Student: An arginine projects from a helix at one edge of this site, offering both a charged tip and a long hydrocarbon stem. It belongs to our target, a response regulator receiver domain-containing protein from Arcicella.

The target sequence is: MELKCVIIDDEPRASLILVNFANRLNDLIVLDTFDTLKGGFDYLKSINYEVDIVFLDVQLNKESSIEHLLKTGEDKMLNIVFTSAYRASLFQDKNVQYFDWLEKPIPYRKFEELINNFRNK

The starting minibinder, 64 residues long, is: MAERDRRLILEGTDPAGRPLRVVFIGPDDDDQPDFLDDFQRLSARIPSSAISRASEEIEERRAA

In silico complex, binder last:
Amino acid sequence: MELKCVIIDDEPRASLILVNFANRLNDLIVLDTFDTLKGGFDYLKSINYEVDIVFLDVQLNKESSIEHLLKTGEDKMLNIVFTSAYRASLFQDKNVQYFDWLEKPIPYRKFEELINNFRNK
Amino acid sequence: MAERDRRLILEGTDPAGRPLRVVFIGPDDDDQPDFLDDFQRLSARIPSSAISRASEEIEERRAA
């Protein structure tokens, strides 16, 4: 079963890595990548949030993706995987729904494991 | 058969304002996931603010 994902991250190296990881799995399709919150979430709205996974950087261009989600509630419509240089525990007091948290740098094995867990949920 | 190189290219500007281009070369080998993990580890020394573009090329080695 083929999964579809979107990547929202303003760091070009991070997006390149995630695209390459997805390509190695063969059945995870990157619909598009975005380097702004506005661009990424406008796209998601345009497709009625019809994706399987959103890989979402916590901090983009001085904007907090967590603060965006707290304002919009869009986390309730998506399966979000946060990517961050910081541990999830630094954000424990935020009430945002997400599937998983990947701390950068992301080993391929952790990415593969996450996708396998998602398929078996 | 020709060997193929995978090239991961980071481009941007160093703190002195000079153009920055760093090329990481590895094998185009589907059984070797280590290159992408190594790329992340080695490129971590380059601050994100210095990188404006990241790209990939797959190129056949030229015969000697």

How do they meet?

Tutor: The complexes are computer models, and every binding outcome is predicted from them rather than measured. Your arginine is Arg13. The binder's first helix lies across target Arg13, Ile17, Asn20, Phe21 and Arg24 and reaches the stretch from Pro105 to Tyr108. Binder strands and a loop cover target Glu11, Pro12 and Leu16. Each step mutates the parent, meaning the best binder so far, and is compared with it.

Student: What happens with D37Q, Q40I, I51Y and E56T?

Tutor: Binder Asp37 and Gln40 hydrogen-bond to the target backbone at Tyr108 and Ile106, respectively. Ile51 rests on target Pro12 and Arg13, and Glu56 hydrogen-bonds to target Asn20. The combination is predicted to be very harmful, and no reliable pose emerges. Isoleucine cannot make glutamine's hydrogen bond, which may contribute, but no single mutation can be blamed.

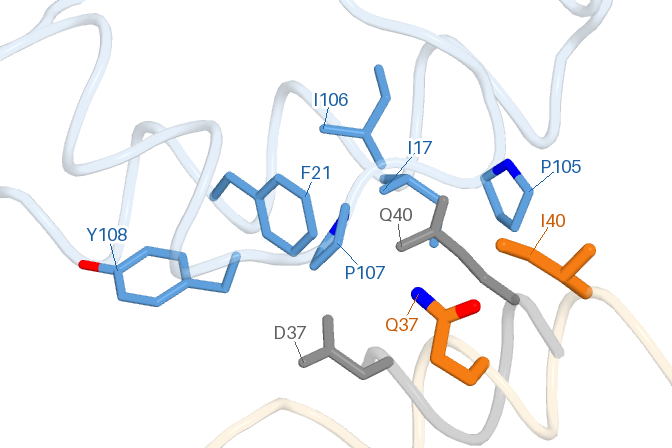
Q40I and D37Q near target Ile17 and Pro105 to Tyr108, with old side chains gray, new ones orange and target residues blue. The close-ups each come from a single predicted structure, whose polar contacts are dashed; the description keeps to bonds found in a majority of the models.

Student: And D30R, in a binder loop?

Tutor: Asp30 has a backbone hydrogen bond with target Arg24. The swap is predicted to be harmless, though no improvement, so the parent stays. The new arginine only grazes Arg24, suggesting that the bond is dispensable.

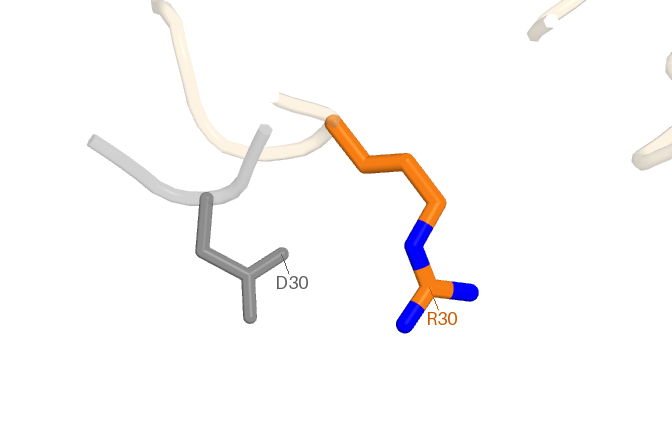
D30R, with the old binder laid onto the new pose and no target residue close enough to draw.

Student: What about F39N, S43D, S48L and S52A together?

Tutor: Binder Phe39 lies against target Arg13 and Ile17. Ser43 has a backbone hydrogen bond with that arginine, Ser48 bonds to it while touching target Glu11, and Ser52 brushes target Pro12. The modelled interaction gets far weaker, with no dependable placement of the binder. Disturbing several neighbours of Arg13 at once is a plausible cause.

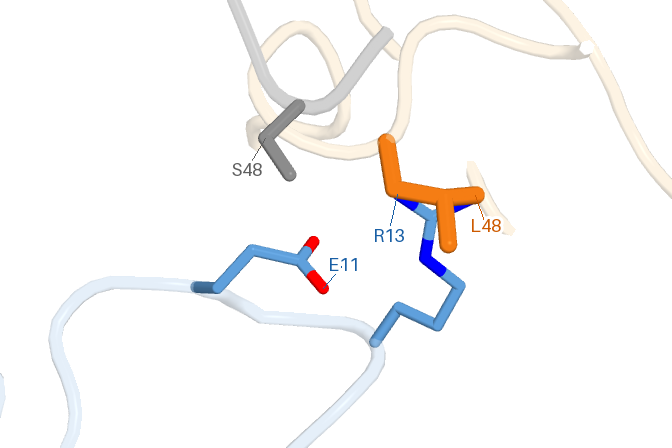
S48L beside target Glu11 and Arg13, with the variant laid onto the earlier design's pose.

Student: How does E56T fare alone?

Tutor: Glu56, on the binder's third strand, hydrogen-bonds to target Asn20. The mutation is expected to help, and this variant becomes the parent. Thr56 keeps the bond, while binder Phe39 gains contact with target Leu16. Threonine suits strands and is less flexible than glutamate, so it may supply the same bond at a lower cost in lost motion.

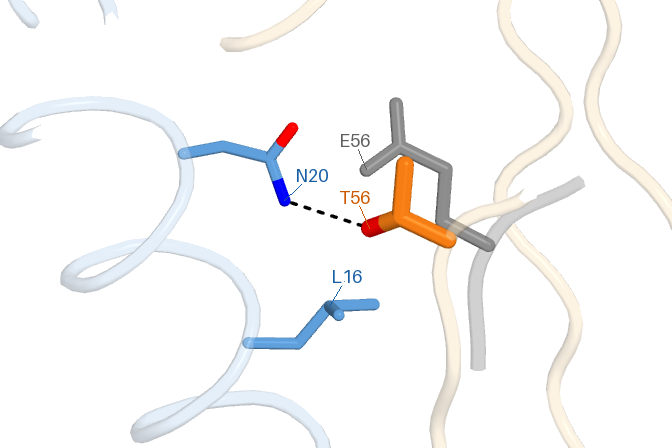
E56T with target Leu16 and Asn20.

Student: The next step combines R45L, I51W, S55W and T56D. What do those positions touch?

Tutor: Binder Arg45 has no lasting target contact. Ile51 covers target Pro12 and Arg13, Ser55 skims target Leu16, and Thr56 bonds to target Asn20. This set is expected to hurt badly. The pose is too uncertain to read, though two added tryptophans could crowd this edge of the interface.

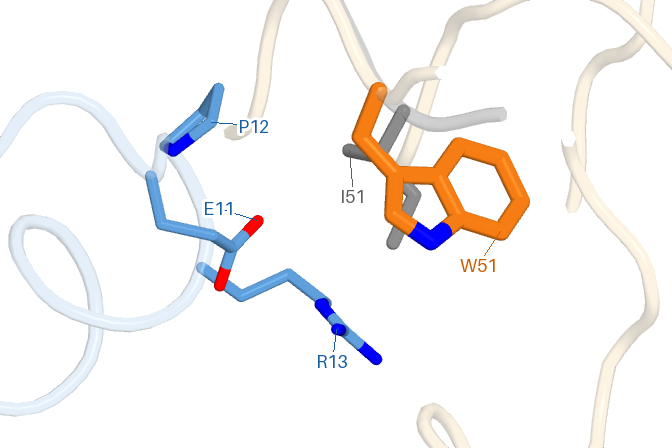
I51W with target Glu11, Pro12 and Arg13.

Student: And L36R, D37N, F39N and I46A?

Tutor: Binder Leu36 sits against target Asn20, Phe21 and Arg24, and Phe39 against target Arg13, Leu16 and Ile17. Asp37 meets target Pro107 and the Tyr108 backbone, while Ile46 has a backbone hydrogen bond with Arg13. The predicted harm is large, and no convincing complex forms. Putting charged and polar groups in place of the helix's hydrophobic face probably contributes.

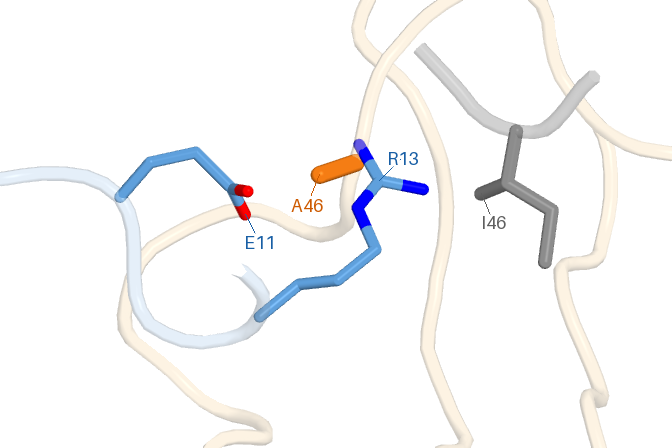
I46A near target Glu11 and Arg13, with the variant superimposed on the earlier design's pose.

Student: What does I51V do?

Tutor: Ile51 reaches from a binder loop to target Pro12 and Arg13. Shortening it is predicted to be harmless, and the parent is retained. Valine still covers Pro12, although its packing with Arg13 goes, as do the Arg13 contacts of binder Phe39 and Ser48. There seems to be some slack around that arginine.

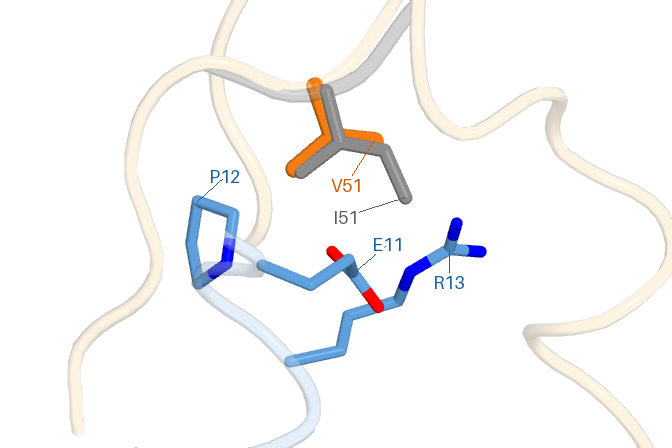
I51V beside target Glu11, Pro12 and Arg13.

Student: And its neighbour, A50S?

Tutor: Binder Ala50 makes no consistent contact with the target. The modelled interaction is essentially unchanged, so alanine stays. Serine finds no steady partner either, which probably explains the indifference.

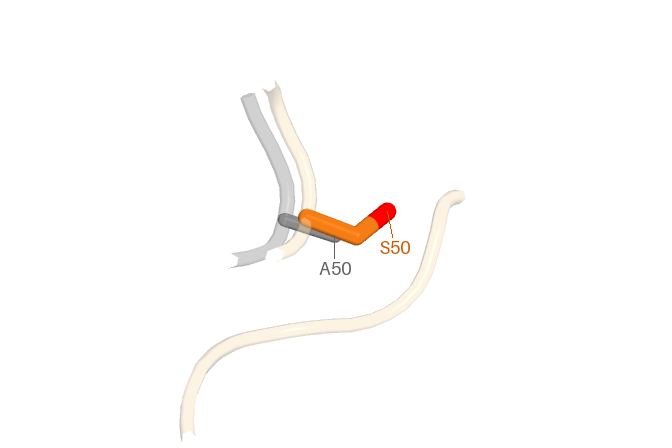
A50S, with no target residue near enough to be drawn.

Student: What about S55W by itself?

Tutor: Ser55, on the binder's third strand, only skims target Leu16. Tryptophan is expected neither to help nor to hurt, and is not kept. Despite its size, it too just skims Leu16, so this position seems poorly placed to add packing. Elsewhere, binder Arg6 comes near the like charge of target Arg24.

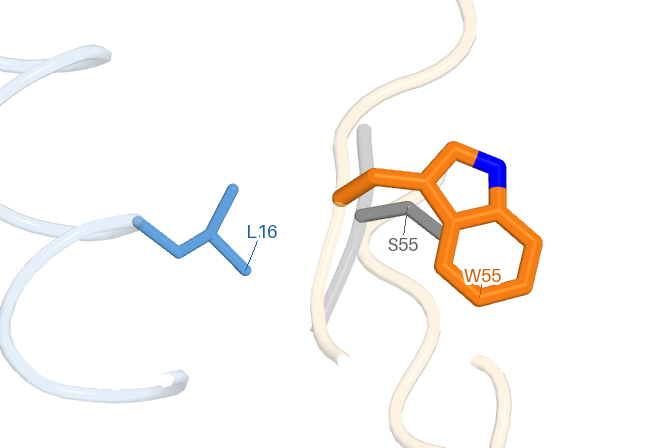
S55W with target Leu16.

Student: How about S52K?

Tutor: Binder Ser52 lightly touches target Pro12. The change is predicted to be harmless but brings no gain, leaving the parent as it is. Lysine makes the same glancing contact, and its charge can presumably remain in water.

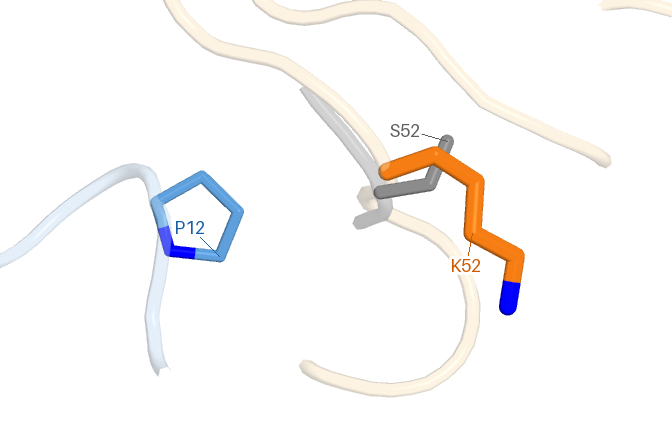
S52K with target Pro12.

Student: S48A removes a hydroxyl. What follows?

Tutor: Binder Ser48 leans on target Glu11 and hydrogen-bonds to target Arg13. The modelled interaction holds about level, and serine stays. Alanine has only faint contact with either residue, so the hydrogen bond appears to add little. Exposed polar groups can often bond just as well with water.

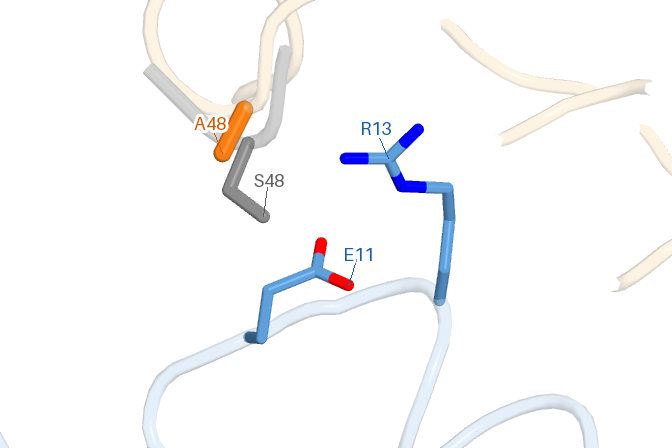
S48A beside target Glu11 and Arg13.

Student: What happens with Q32L?

Tutor: Gln32, in the binder's first helix, has no stable target contact. The mutation is predicted to be very helpful, and it joins E56T in the parent. Leu32 just brushes target Arg24, whose backbone hydrogen bond with the binder shifts from Asp30 to Asp29. Binder Phe39 loses its packing with target Arg13, and binder Ser48 with target Glu11. These contacts do not explain so large a gain. Leucine might stabilize the helix or adjust its seating.

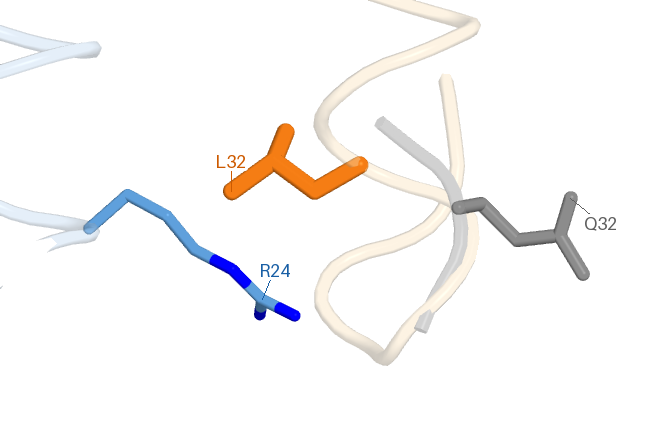
Q32L with target Arg24.

Student: On that parent, what about S48A, I51W, S55W and T56D?

Tutor: Binder Ser48 and Thr56 hydrogen-bond to target Arg13 and Asn20, respectively. Ile51 lies on target Pro12 and Arg13, and Ser55 grazes target Leu16. The modelled interaction becomes much weaker, with no trustworthy pose. Since S48A and S55W each look harmless on the previous parent, suspicion falls on I51W, T56D or the combination.

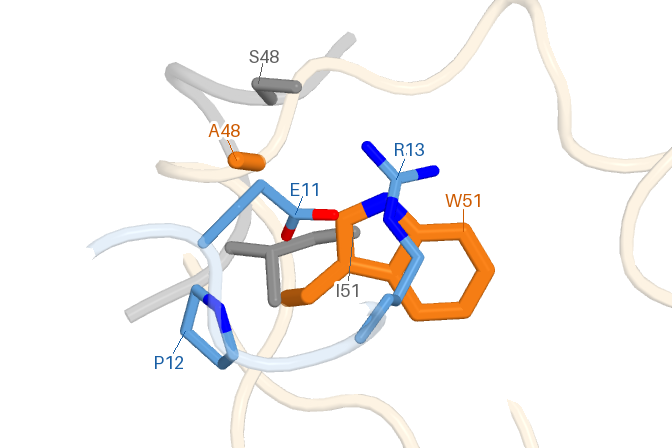
I51W and S48A near target Glu11, Pro12 and Arg13, with the variant laid onto the earlier design's pose.

Student: And L8Y, D30Q, P33W and L36F?

Tutor: Binder Leu8 touches target Leu16, and Asp30 now forms a salt bridge with target Arg24. Pro33 meets target Arg24 and Tyr108, while Leu36 nestles against target Ile17, Asn20 and Phe21. Together these mutations are expected to hurt greatly. The binder's position becomes uncertain, perhaps because three larger aromatic side chains overfill the interface as the salt bridge disappears.

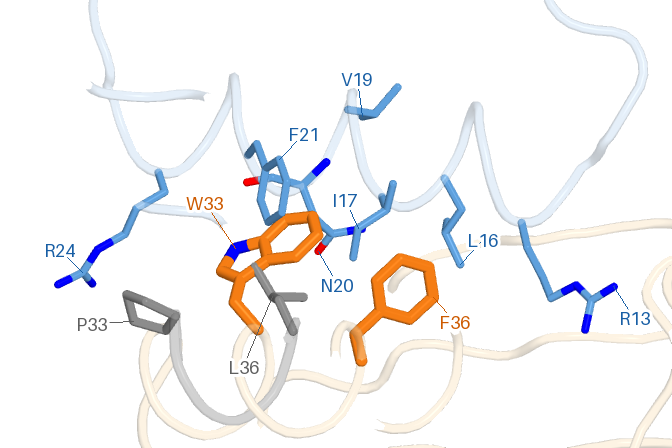
L36F and P33W near target Ile17, Asn20, Phe21 and Arg24, with the variant placed on the earlier design's pose.

Student: How does S48A alone fare with binder Leu32 present?

Tutor: Here binder Ser48 hydrogen-bonds to target Arg13. Its replacement is again predicted to be harmless, without displacing the parent. Alanine scarcely reaches target Glu11 and Arg13, supporting the idea that the hydroxyl is optional.

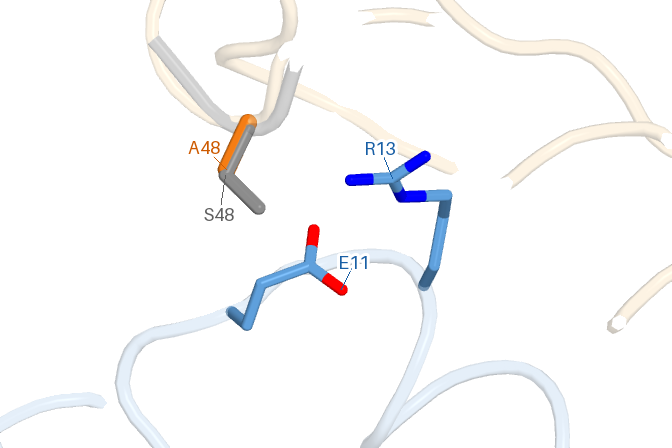
S48A with target Glu11 and Arg13.

Student: What about P33G, S48A, S52K and E59V?

Tutor: Binder Pro33 rests against target Arg24 and Tyr108, Ser48 bonds to target Arg13, and Ser52 brushes target Pro12. Binder Glu59 has no regular partner on the target. The modelled interaction gets stronger, and all four mutations are carried forward.

Gly33 only grazes proline's old partners, Ala48 settles against target Glu11, Lys52 still brushes Pro12, and Val59 has no steady contact. Binder Leu32 now packs against target Arg24, and binder Phe39 regains target Arg13. Meanwhile, binder Asp29 loses its bond with Arg24, and binder Leu36 its contact with target Ile17. Removing proline may let the helix reseat, but the credit belongs to the whole set.

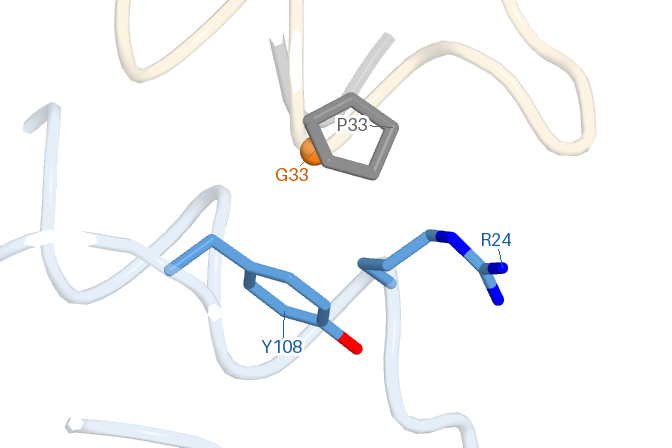
P33G with target Arg24 and Tyr108.

Student: What does I51W do on its own?

Tutor: Binder Ile51 covers target Pro12 and Arg13. Tryptophan is predicted to be harmful, so isoleucine stays. The ring lies against Arg13 but gives up Pro12, and binder Ile46 loses its backbone bond with Arg13. New hydrogen bonds from binder Arg6 to target Asn23 and from binder Ser43 to Arg13 apparently do not compensate. Given that valine is tolerated, a compact fit on Pro12 seems to matter.

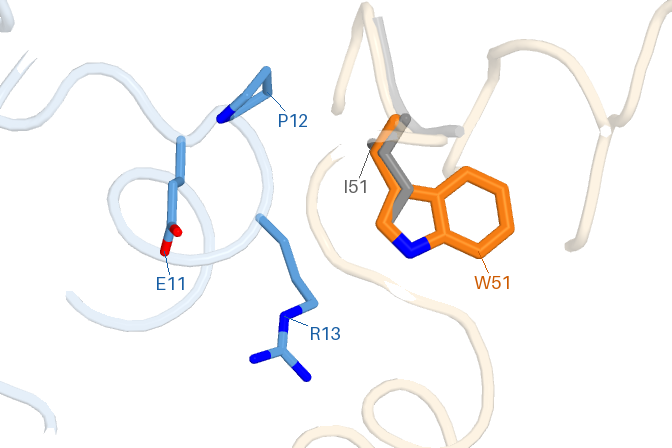
I51W beside target Glu11, Pro12 and Arg13.

Student: And L36S?

Tutor: Leu36 projects from the binder's helix onto target Asn20 and Phe21. Expect this one to hurt severely. Serine still touches Phe21 but no longer Asn20, and binder Asp37, Phe39 and Ala48 lose their packing with target Pro107, Arg13 and Glu11, respectively. Such scattered losses suggest that leucine's hydrophobic bulk seats the whole interface. The parent keeps it.

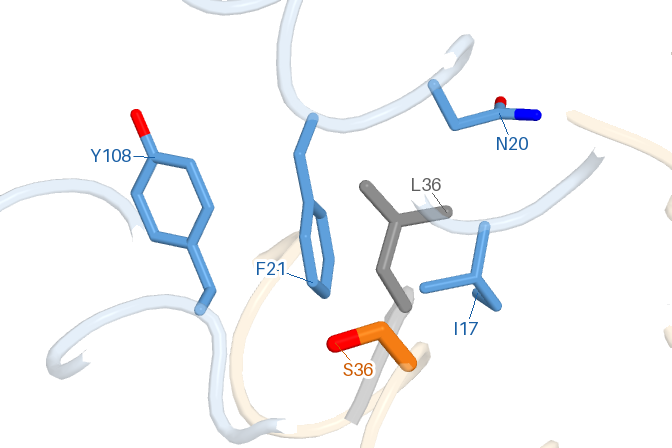
L36S among target Ile17, Asn20, Phe21 and Tyr108.

Student: T56V trades a hydroxyl for a methyl. How does that go?

Tutor: Binder Thr56 hydrogen-bonds to target Asn20. With valine the modelled interaction gets weaker, so threonine remains. Valine contacts target Leu16 but cannot make the bond. Binder Arg6 gains a bond to target Asn23, and binder Gln40 loses contact with target Pro105. Because valine and threonine have similar shapes, the hydroxyl is the likely difference.

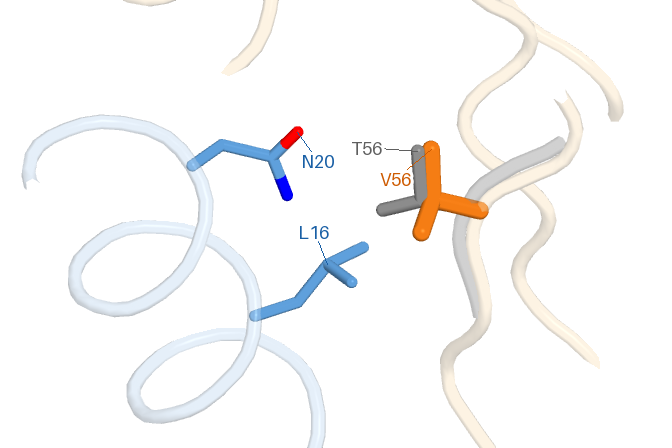
T56V with target Leu16 and Asn20.

Student: Which design comes out best overall?

Tutor: The one carrying Q32L, P33G, S48A, S52K, E56T and E59V. Its modelled interaction is far stronger than the starting design's, and its interface is predicted with confidence.

Its sequence is: MAERDRRLILEGTDPAGRPLRVVFIGPDDDDLGDFLDDFQRLSARIPASAIKRASTEIVERRAA

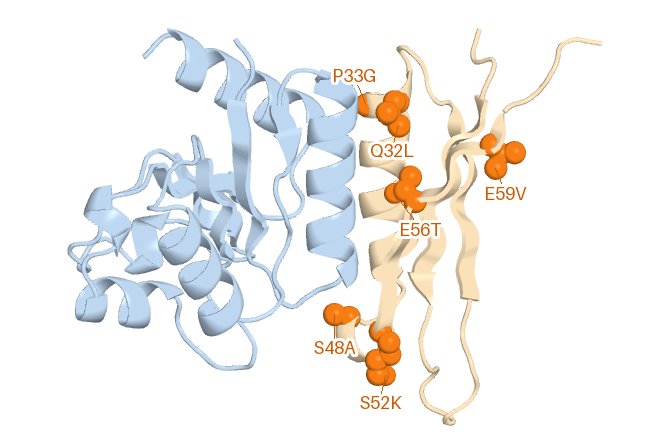
The whole final complex, with the target pale blue, the binder pale orange and side chains that differ from the start as orange spheres.

Student: So what does this target want from a binder?

Tutor: The predictions favor a hydrophobic helix face, with leucine at binder position 36 against target Asn20 and Phe21, and leucine at 32 beside target Arg24. They also favor a compact branched residue at 51, isoleucine or valine, over target Pro12, and threonine at 56 to hydrogen-bond with Asn20.

The best model keeps binder Phe39 across target Arg13, Leu16 and Ile17, with binder Asp37 and Gln40 bonding to the target backbone at Tyr108 and Ile106. Those three change only in groups, so their individual importance is less certain. Binder positions 30, 48, 50, 52 and 55 tolerate the single substitutions tried.

The predictions argue against a small polar residue at 36, a bulky ring at 51, losing the hydrogen bond at 56, and replacing several close-fitting interface residues at once.